The target was DNA topoisomerase.

Target sequence: MPNSRVVDVSVKEKSKPRPNGLNTVEMLRLASSCLGIGPQACMVIAERLYTSGYFNYPRTETTTYPPTFDLVGLVRQQAGHPIWGDVVKDLLATGLTPPRPGHDAGDHPPIVPMRLALPSELSGDAVRLYELVAKNFLASVSEICICSPNI

Starting minibinder sequence: DKERRKKYKKQLKEIIKQLDEIAKEYEEKKAKGEDPEKIEKRLKKVEQPKDILKFLLNIPDDDPFELSDKSYEEIIKKELSEVKFEYNLLNQ

Modelled complex:
Amino acid sequence: MPNSRVVDVSVKEKSKPRPNGLNTVEMLRLASSCLGIGPQACMVIAERLYTSGYFNYPRTETTTYPPTFDLVGLVRQQAGHPIWGDVVKDLLATGLTPPRPGHDAGDHPPIVPMRLALPSELSGDAVRLYELVAKNFLASVSEICICSPNI
Amino acid sequence: DKERRKKYKKQLKEIIKQLDEIAKEYEEKKAKGEDPEKIEKRLKKVEQPKDILKFLLNIPDDDPFELSDKSYEEIIKKELSEVKFEYNLLNQ
């Protein structure tokens, strides 16, 4: 089973709100709390992932996706991922959930993966940060809890 | 402007000071033999925001990554609420 009783929190508890589109400060908070990556190191990695084409520009206060974003196309790119690819295929079949309202700060779109990164393509903290950002993005357009699935 | 940033940075410094005081209280409880696993979990909750606030405090004034008033206000509001929560927990 892709989920277990222990990780199936959404069944036994009230659903937590889906995240908004990811801005820089929230990325720094999640990287620190979930990955133990300090803010300066996180920005270095995020900018490297941006210059390598894996992220869009990682300096933004905006948490709402612009209408020019092809959210379905960005989600579809993740369908080949060895960990969440099957969840992505199910999401595409069911249809995306419209993102929650965020705010438009007038700067750049929220931080999203712009290209599939297989775990073998990245190393060290870069793969960990990529995973964090990708999971946040998928969770923002899904009613399904994208937690650490049991295999 | 510079006066606006100075005001917000002063507030960030005060929040960091309060988080330091809370961490000291938890370290004292740990030294007295209170549940060390629970205390360590609380200490992590206090240390994480300090790192973020210190990063924000050290952004140069001319850095193009300048937070809006709304962003500063939301961050400060959130962290003050967390500080209040921790003080209440310590007083139980």

Every structure and every effect on binding described here was computed rather than measured.

## Variant 1: E82H

The binder's E82, in helix 3, had no steady contact with the target. With the replacement E82H, the variant ranked about the same, and the starting sequence remained the working design. Histidine found no lasting partner either, which probably explains why losing the charge mattered so little.

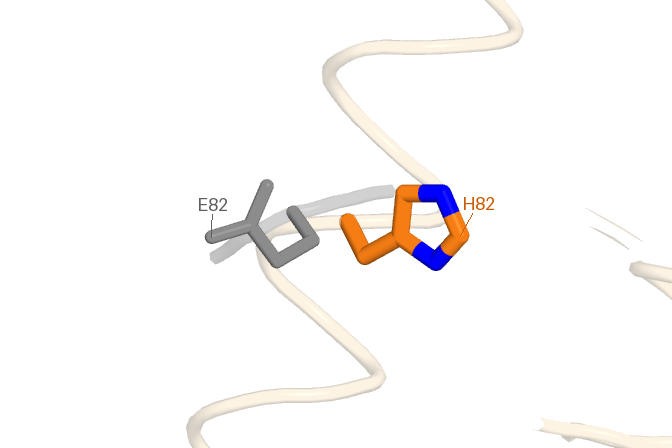
E82H, with the old side chain in gray and the new one in orange; target residues, blue in the close-ups, are too distant to be drawn here. In every panel, a dashed line is a polar contact in that particular model; the text goes by what most predictions agree on, which may be fewer bonds.

## Variant 2: F55Y and S71G

F55Y added a hydroxyl to a helix 2 ring that lay against the target's L28, P39, Q40 and M43. S71G removed a helix 3 serine that hydrogen-bonded to the target's E61. The predicted effect was strongly positive, and this became the working design.

Y55 kept the same neighbours, G71 only grazed E61, and the binder's P64 came to rest against the target's R59. Tyrosine may suit a greasy patch with a polar glutamine in it, or glycine may have let the preceding loop settle differently. Neither replacement was tested alone, so the credit cannot be divided.

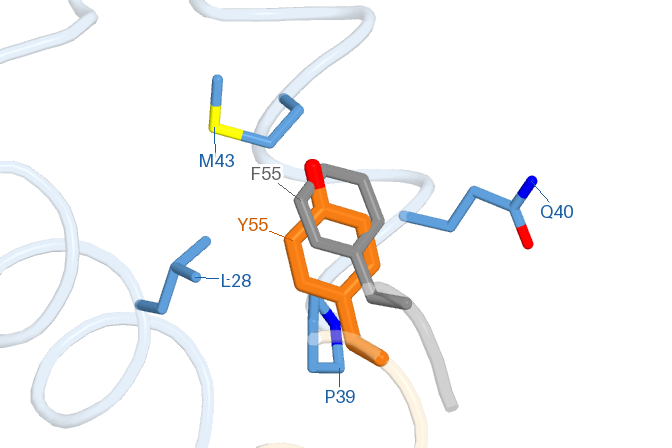
F55Y beside the target's L28, P39, Q40 and M43.

## Variant 3: S68Q

In the binder's loop, S68 held the target's E61 through both backbone and side-chain hydrogen bonds. S68Q ranked far worse and was dropped.

Glutamine kept the backbone bond and reached the backbone of the target's A105, but its side chain merely leaned on E61, and the binder's P64 lost the target's R59. Serine's short reach probably held the loop in a position that the longer amide could not preserve.

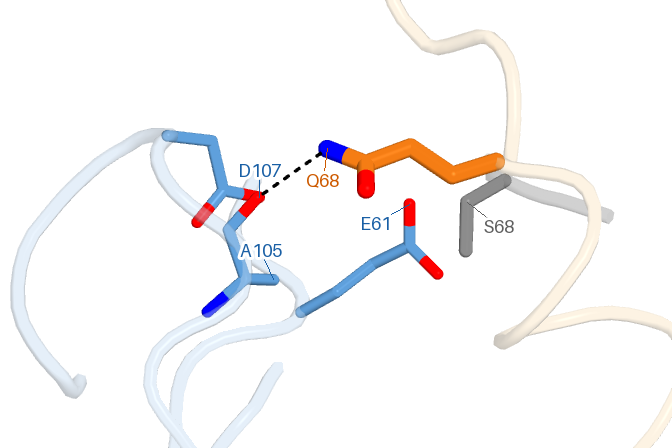
S68Q with the target's E61, A105 and D107.

## Variant 4: L67V, I75D and F85I

L67V shortened a loop residue touching the target's E61. In helix 3, I75D changed a residue resting on the target's V25, and F85I changed one with no steady contact. Together they had a large negative predicted effect, and none was kept.

The binder could no longer be placed with confidence, so there were no new contacts to read. Aspartate is a plausible culprit, since a charge beside valine loses water without gaining a partner, but the other replacements may have contributed.

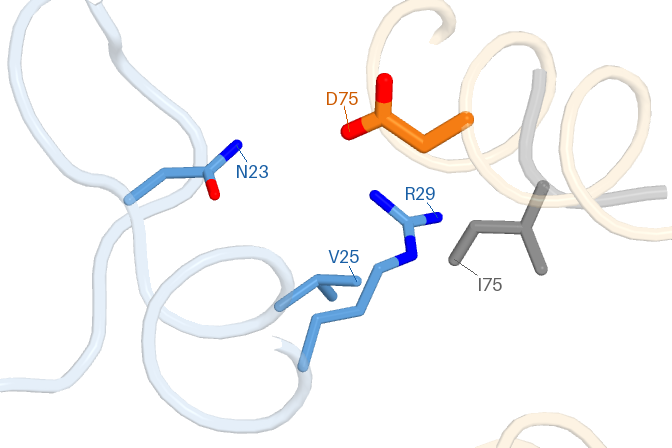
I75D near the target's N23, V25 and R29.

## Variant 5: I75V

I75V trimmed a methyl group from the binder's isoleucine that sat against the target's V25. The variant ranked better and took over as the working design.

Valine made only glancing contact with the target's V25 and R29, so the contacts do not explain the gain. Perhaps a smaller side chain that was still nonpolar let the surrounding interface fit more comfortably.

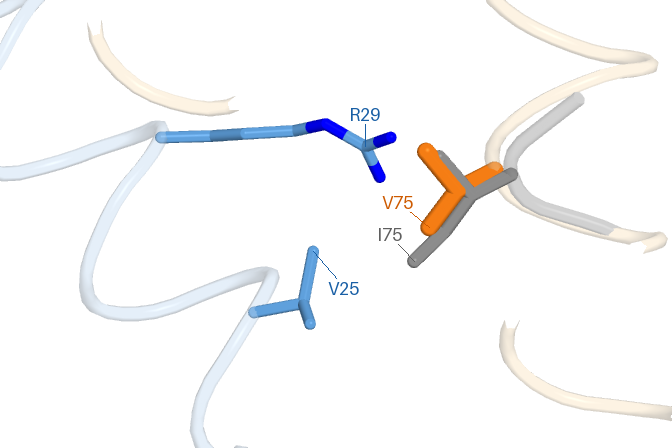
I75V facing the target's V25 and R29.

## Variant 6: D51R, F65Y and E79K

D51R and E79K reversed the charges of a helix 2 residue touching the target's P39 and a helix 3 residue salt-bridged to its R29. F65Y altered a loop ring lying against the target's T24 and R59. This combination ranked far worse and was set aside.

No reliable binding mode emerged. Lysine at 79 would be expected to repel R29, although that cost cannot be separated from those of the other replacements.

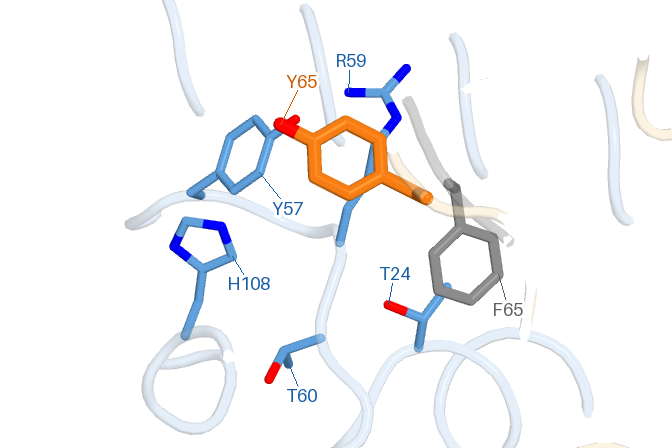
F65Y, overlaid on the earlier design's pose, with the target's T24, Y57, R59, T60 and H108.

## Variant 7: P64F and V75I

P64F replaced the loop proline that rested on the target's R59, while V75I restored isoleucine where valine had brushed the target's V25 and R29. The predicted effect was strongly negative, leaving the working design unchanged.

F64 still met R59, and I75 lay against V25, so the contacts reveal no obvious loss. Isoleucine had already ranked below valine, and giving up proline's backbone restraint may have added to the penalty.

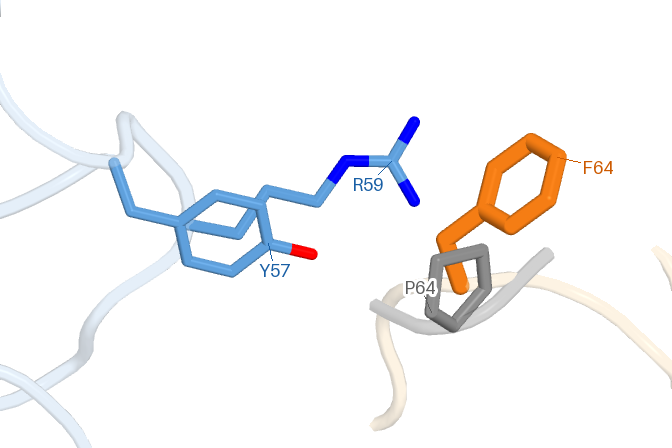
P64F beside the target's Y57 and R59, with the old binder overlaid on the new pose.

## Variant 8: Q48S and L67Y

In the working design, Q48 of helix 2 lay over the target's S32 and S33 and hydrogen-bonded to the S32 backbone. The binder's L67 touched the target's V25 and E61. Combining Q48S with L67Y gave a variant that ranked far worse, and both were discarded.

The modelled complex was too uncertain to interpret. Serine may have been too short to reach the target backbone, or tyrosine too bulky for leucine's place.

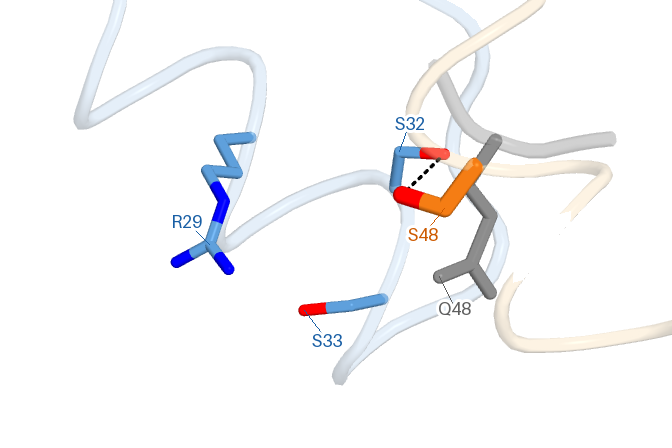
Q48S with the target's R29, S32 and S33.

## Variant 9: Y55E, F65Y and V75A

Y55E exchanged the ring covering the target's L28, P39, Q40 and M43 for an acid. F65Y added a hydroxyl to the ring against the target's T24 and R59, and V75A shrank the residue skimming its V25 and R29. The predicted effect was large and negative, so nothing was carried forward.

The binder had no dependable position on the target. Putting glutamate on a mostly hydrophobic patch is a likely cause, though it was not isolated.

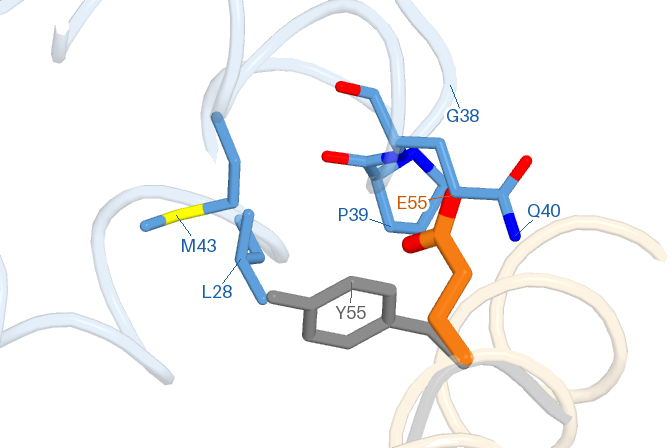
Y55E, overlaid on the earlier design's pose, with the target's L28, G38, P39, Q40 and M43.

## Variant 10: P64Y, L67R and K70S

P64Y and L67R changed loop residues that touched the target at R59 and at V25 and E61, respectively. K70S shortened a helix 3 lysine lying against the target's H103. Against the working design, the variant ranked far worse and was not retained.

Its placement was uncertain. Arginine might in principle have paired with E61, but it also brought positive charge to a loop that bound R59. Losing proline's stiffness or the H103 contact could also have mattered.

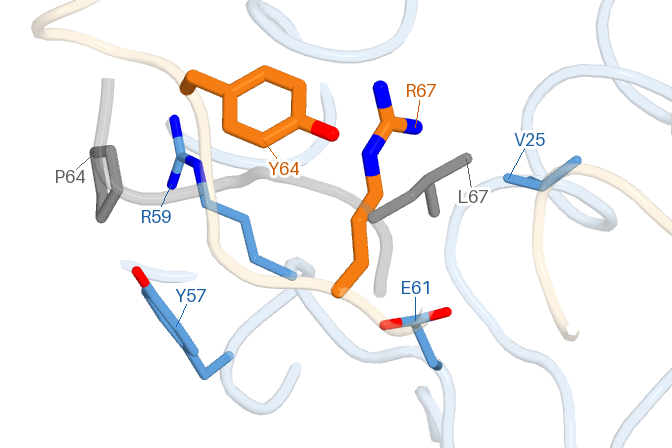
L67R and P64Y, overlaid on the earlier design's pose, with the target's V25, Y57, R59 and E61.

## Variant 11: Y55F, P64F and K70M

Y55F removed the hydroxyl from the ring on the target's L28, P39, Q40 and M43. It came with P64F and K70M, at the binder's contacts with the target's R59 and H103. The predicted effect was strongly negative, and the working design stood.

No trustworthy complex was obtained. Every variant that replaced P64 had ranked far worse, which suggests that the proline mattered, although each carried other replacements too.

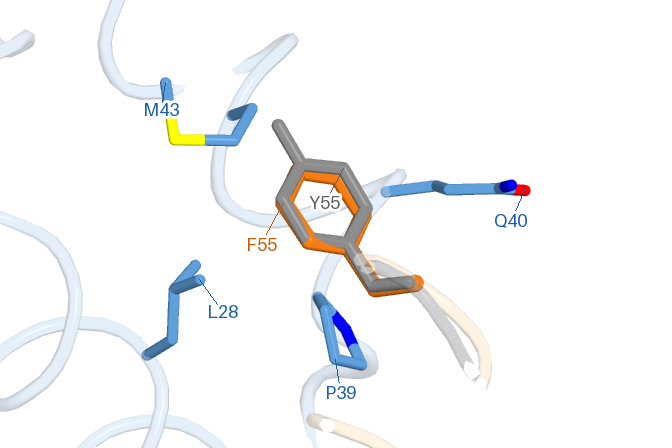
Y55F, overlaid on the earlier design's pose, with the target's L28, P39, Q40 and M43.

## Variant 12: Q48N and I52W

In helix 2, Q48N shortened the amide bonded to the backbone of the target's S32, and I52W enlarged a residue nestled among the target's L28, R29 and P39. The pair ranked far worse and was rejected.

The prediction did not settle on a binding mode. Tryptophan may have crowded the helices apart, and asparagine, like serine before it, may have fallen short of S32.

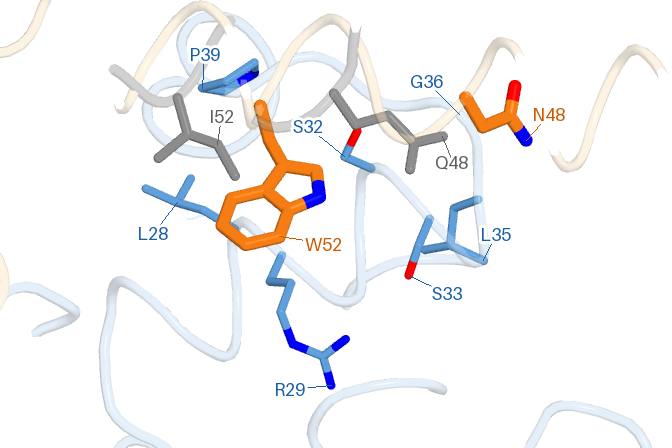
I52W and Q48N with the target's L28, R29, S32, S33, L35, G36 and P39.

## Variant 13: D63N and K78R

D63N neutralized the loop aspartate that formed a salt bridge with the target's R59. K78R changed a helix 3 lysine lying against the target's R29 despite their like charges. The predicted effect was sharply negative, and neither replacement was adopted.

The binder's position was again unreliable. Asparagine could not have preserved the salt bridge, and a bulkier cation may have fitted poorly beside R29. Either could account for the result.

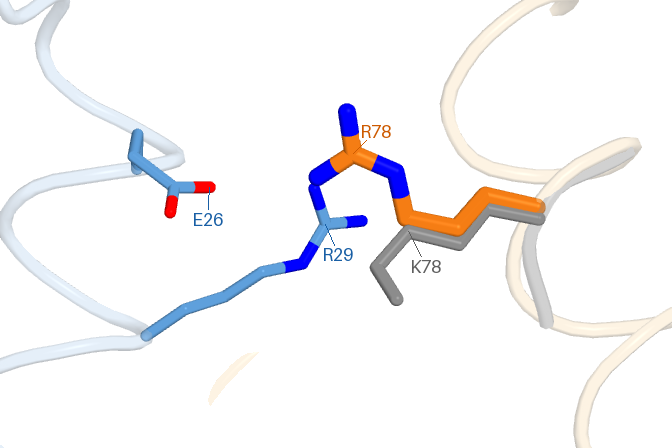
K78R, overlaid on the earlier design's pose, with the target's E26 and R29.

## Variant 14: I15A, E79F and Y87F

E79F put a ring in place of the glutamate salt-bridged to the target's R29. I15A in helix 1 and Y87F in helix 3 changed residues without steady target contacts. This variant ranked better, and all three replacements entered the working design.

F79 lay against the target's V25 and R29, while A15 and F87 stayed off the interface. The binder's E82 took over the salt bridge to R29, and its V75 closed onto V25. Meanwhile, its K70 left the target's H103, and its K78 no longer leaned on R29. Helix 3 seems to have gained nonpolar contact while keeping a counter-charge for the arginine, though the other two replacements may have helped through the fold.

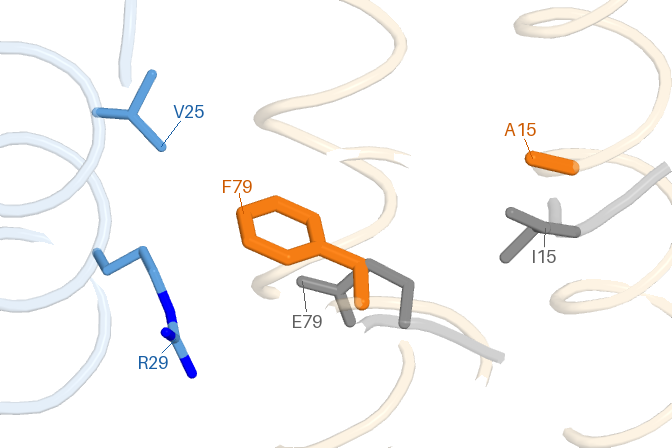
E79F and I15A, shown with the target's V25 and R29.

## Variant 15: K78M

K78M removed a positive charge on the binder that still sat close to the target's R29. The variant ranked far worse, so lysine stayed.

Methionine scarcely reached R29. The binder's F79 lost the target's V25, and its P64 lost the target's R59. Lysine may have helped position helix 3 and the loop, outweighing any repulsion, but the contacts do not show how.

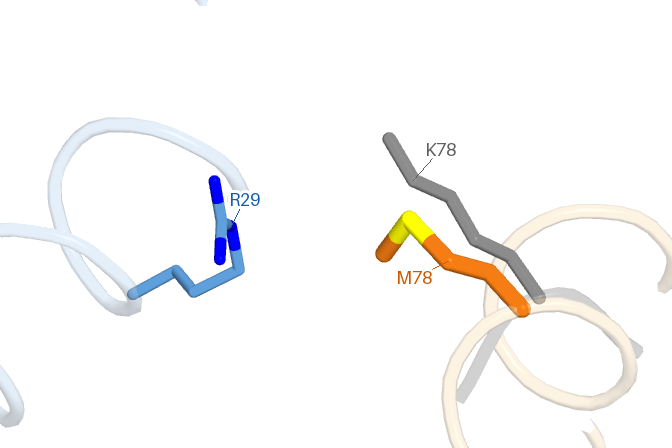
K78M beside the target's R29.

## The design carried forward

Variant 14 was the best overall. Carrying I15A, F55Y, S71G, I75V, E79F and Y87F, it ranked far better than the start, and its interface was predicted with confidence.

Final sequence: DKERRKKYKKQLKEAIKQLDEIAKEYEEKKAKGEDPEKIEKRLKKVEQPKDILKYLLNIPDDDPFELSDKGYEEVIKKFLSEVKFEFNLLNQ

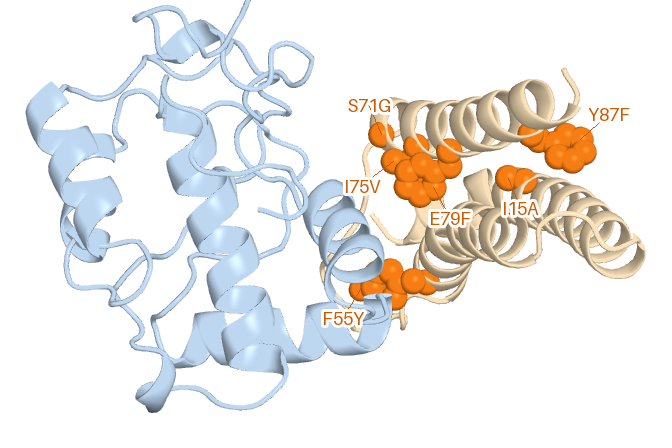
The whole final complex, with the target in pale blue, the binder in pale orange and side chains that differ from the start as orange spheres.

## What this target wants

On the binder's helix 2, the predictions favored an aromatic residue at 55, tyrosine in the best design, over the target's L28, P39, Q40 and M43. Beside it, they favored a medium-sized aliphatic residue at 52 and a glutamine at 48 long enough to reach the backbone of the target's S32.

In the binder's loop, they favored an acid at 63, proline at 64 and phenylalanine at 65 around the target's R59, with leucine at 67 and a short hydrogen-bonding serine at 68 against its E61. On helix 3, the preferred arrangement had glycine at 71, valine at 75 and phenylalanine at 79, the latter two meeting the target's V25. Lysine at 78 and an acid at 82 sat near the target's R29.

The clearest things to avoid were glutamine at 68 and methionine at 78, each tested alone. Combined replacements argued more tentatively against acids at 55 or 75, bulky rings at 52, 64 or 67, shorter side chains at 48, a neutral residue at 63, and added positive charge facing the target's arginines.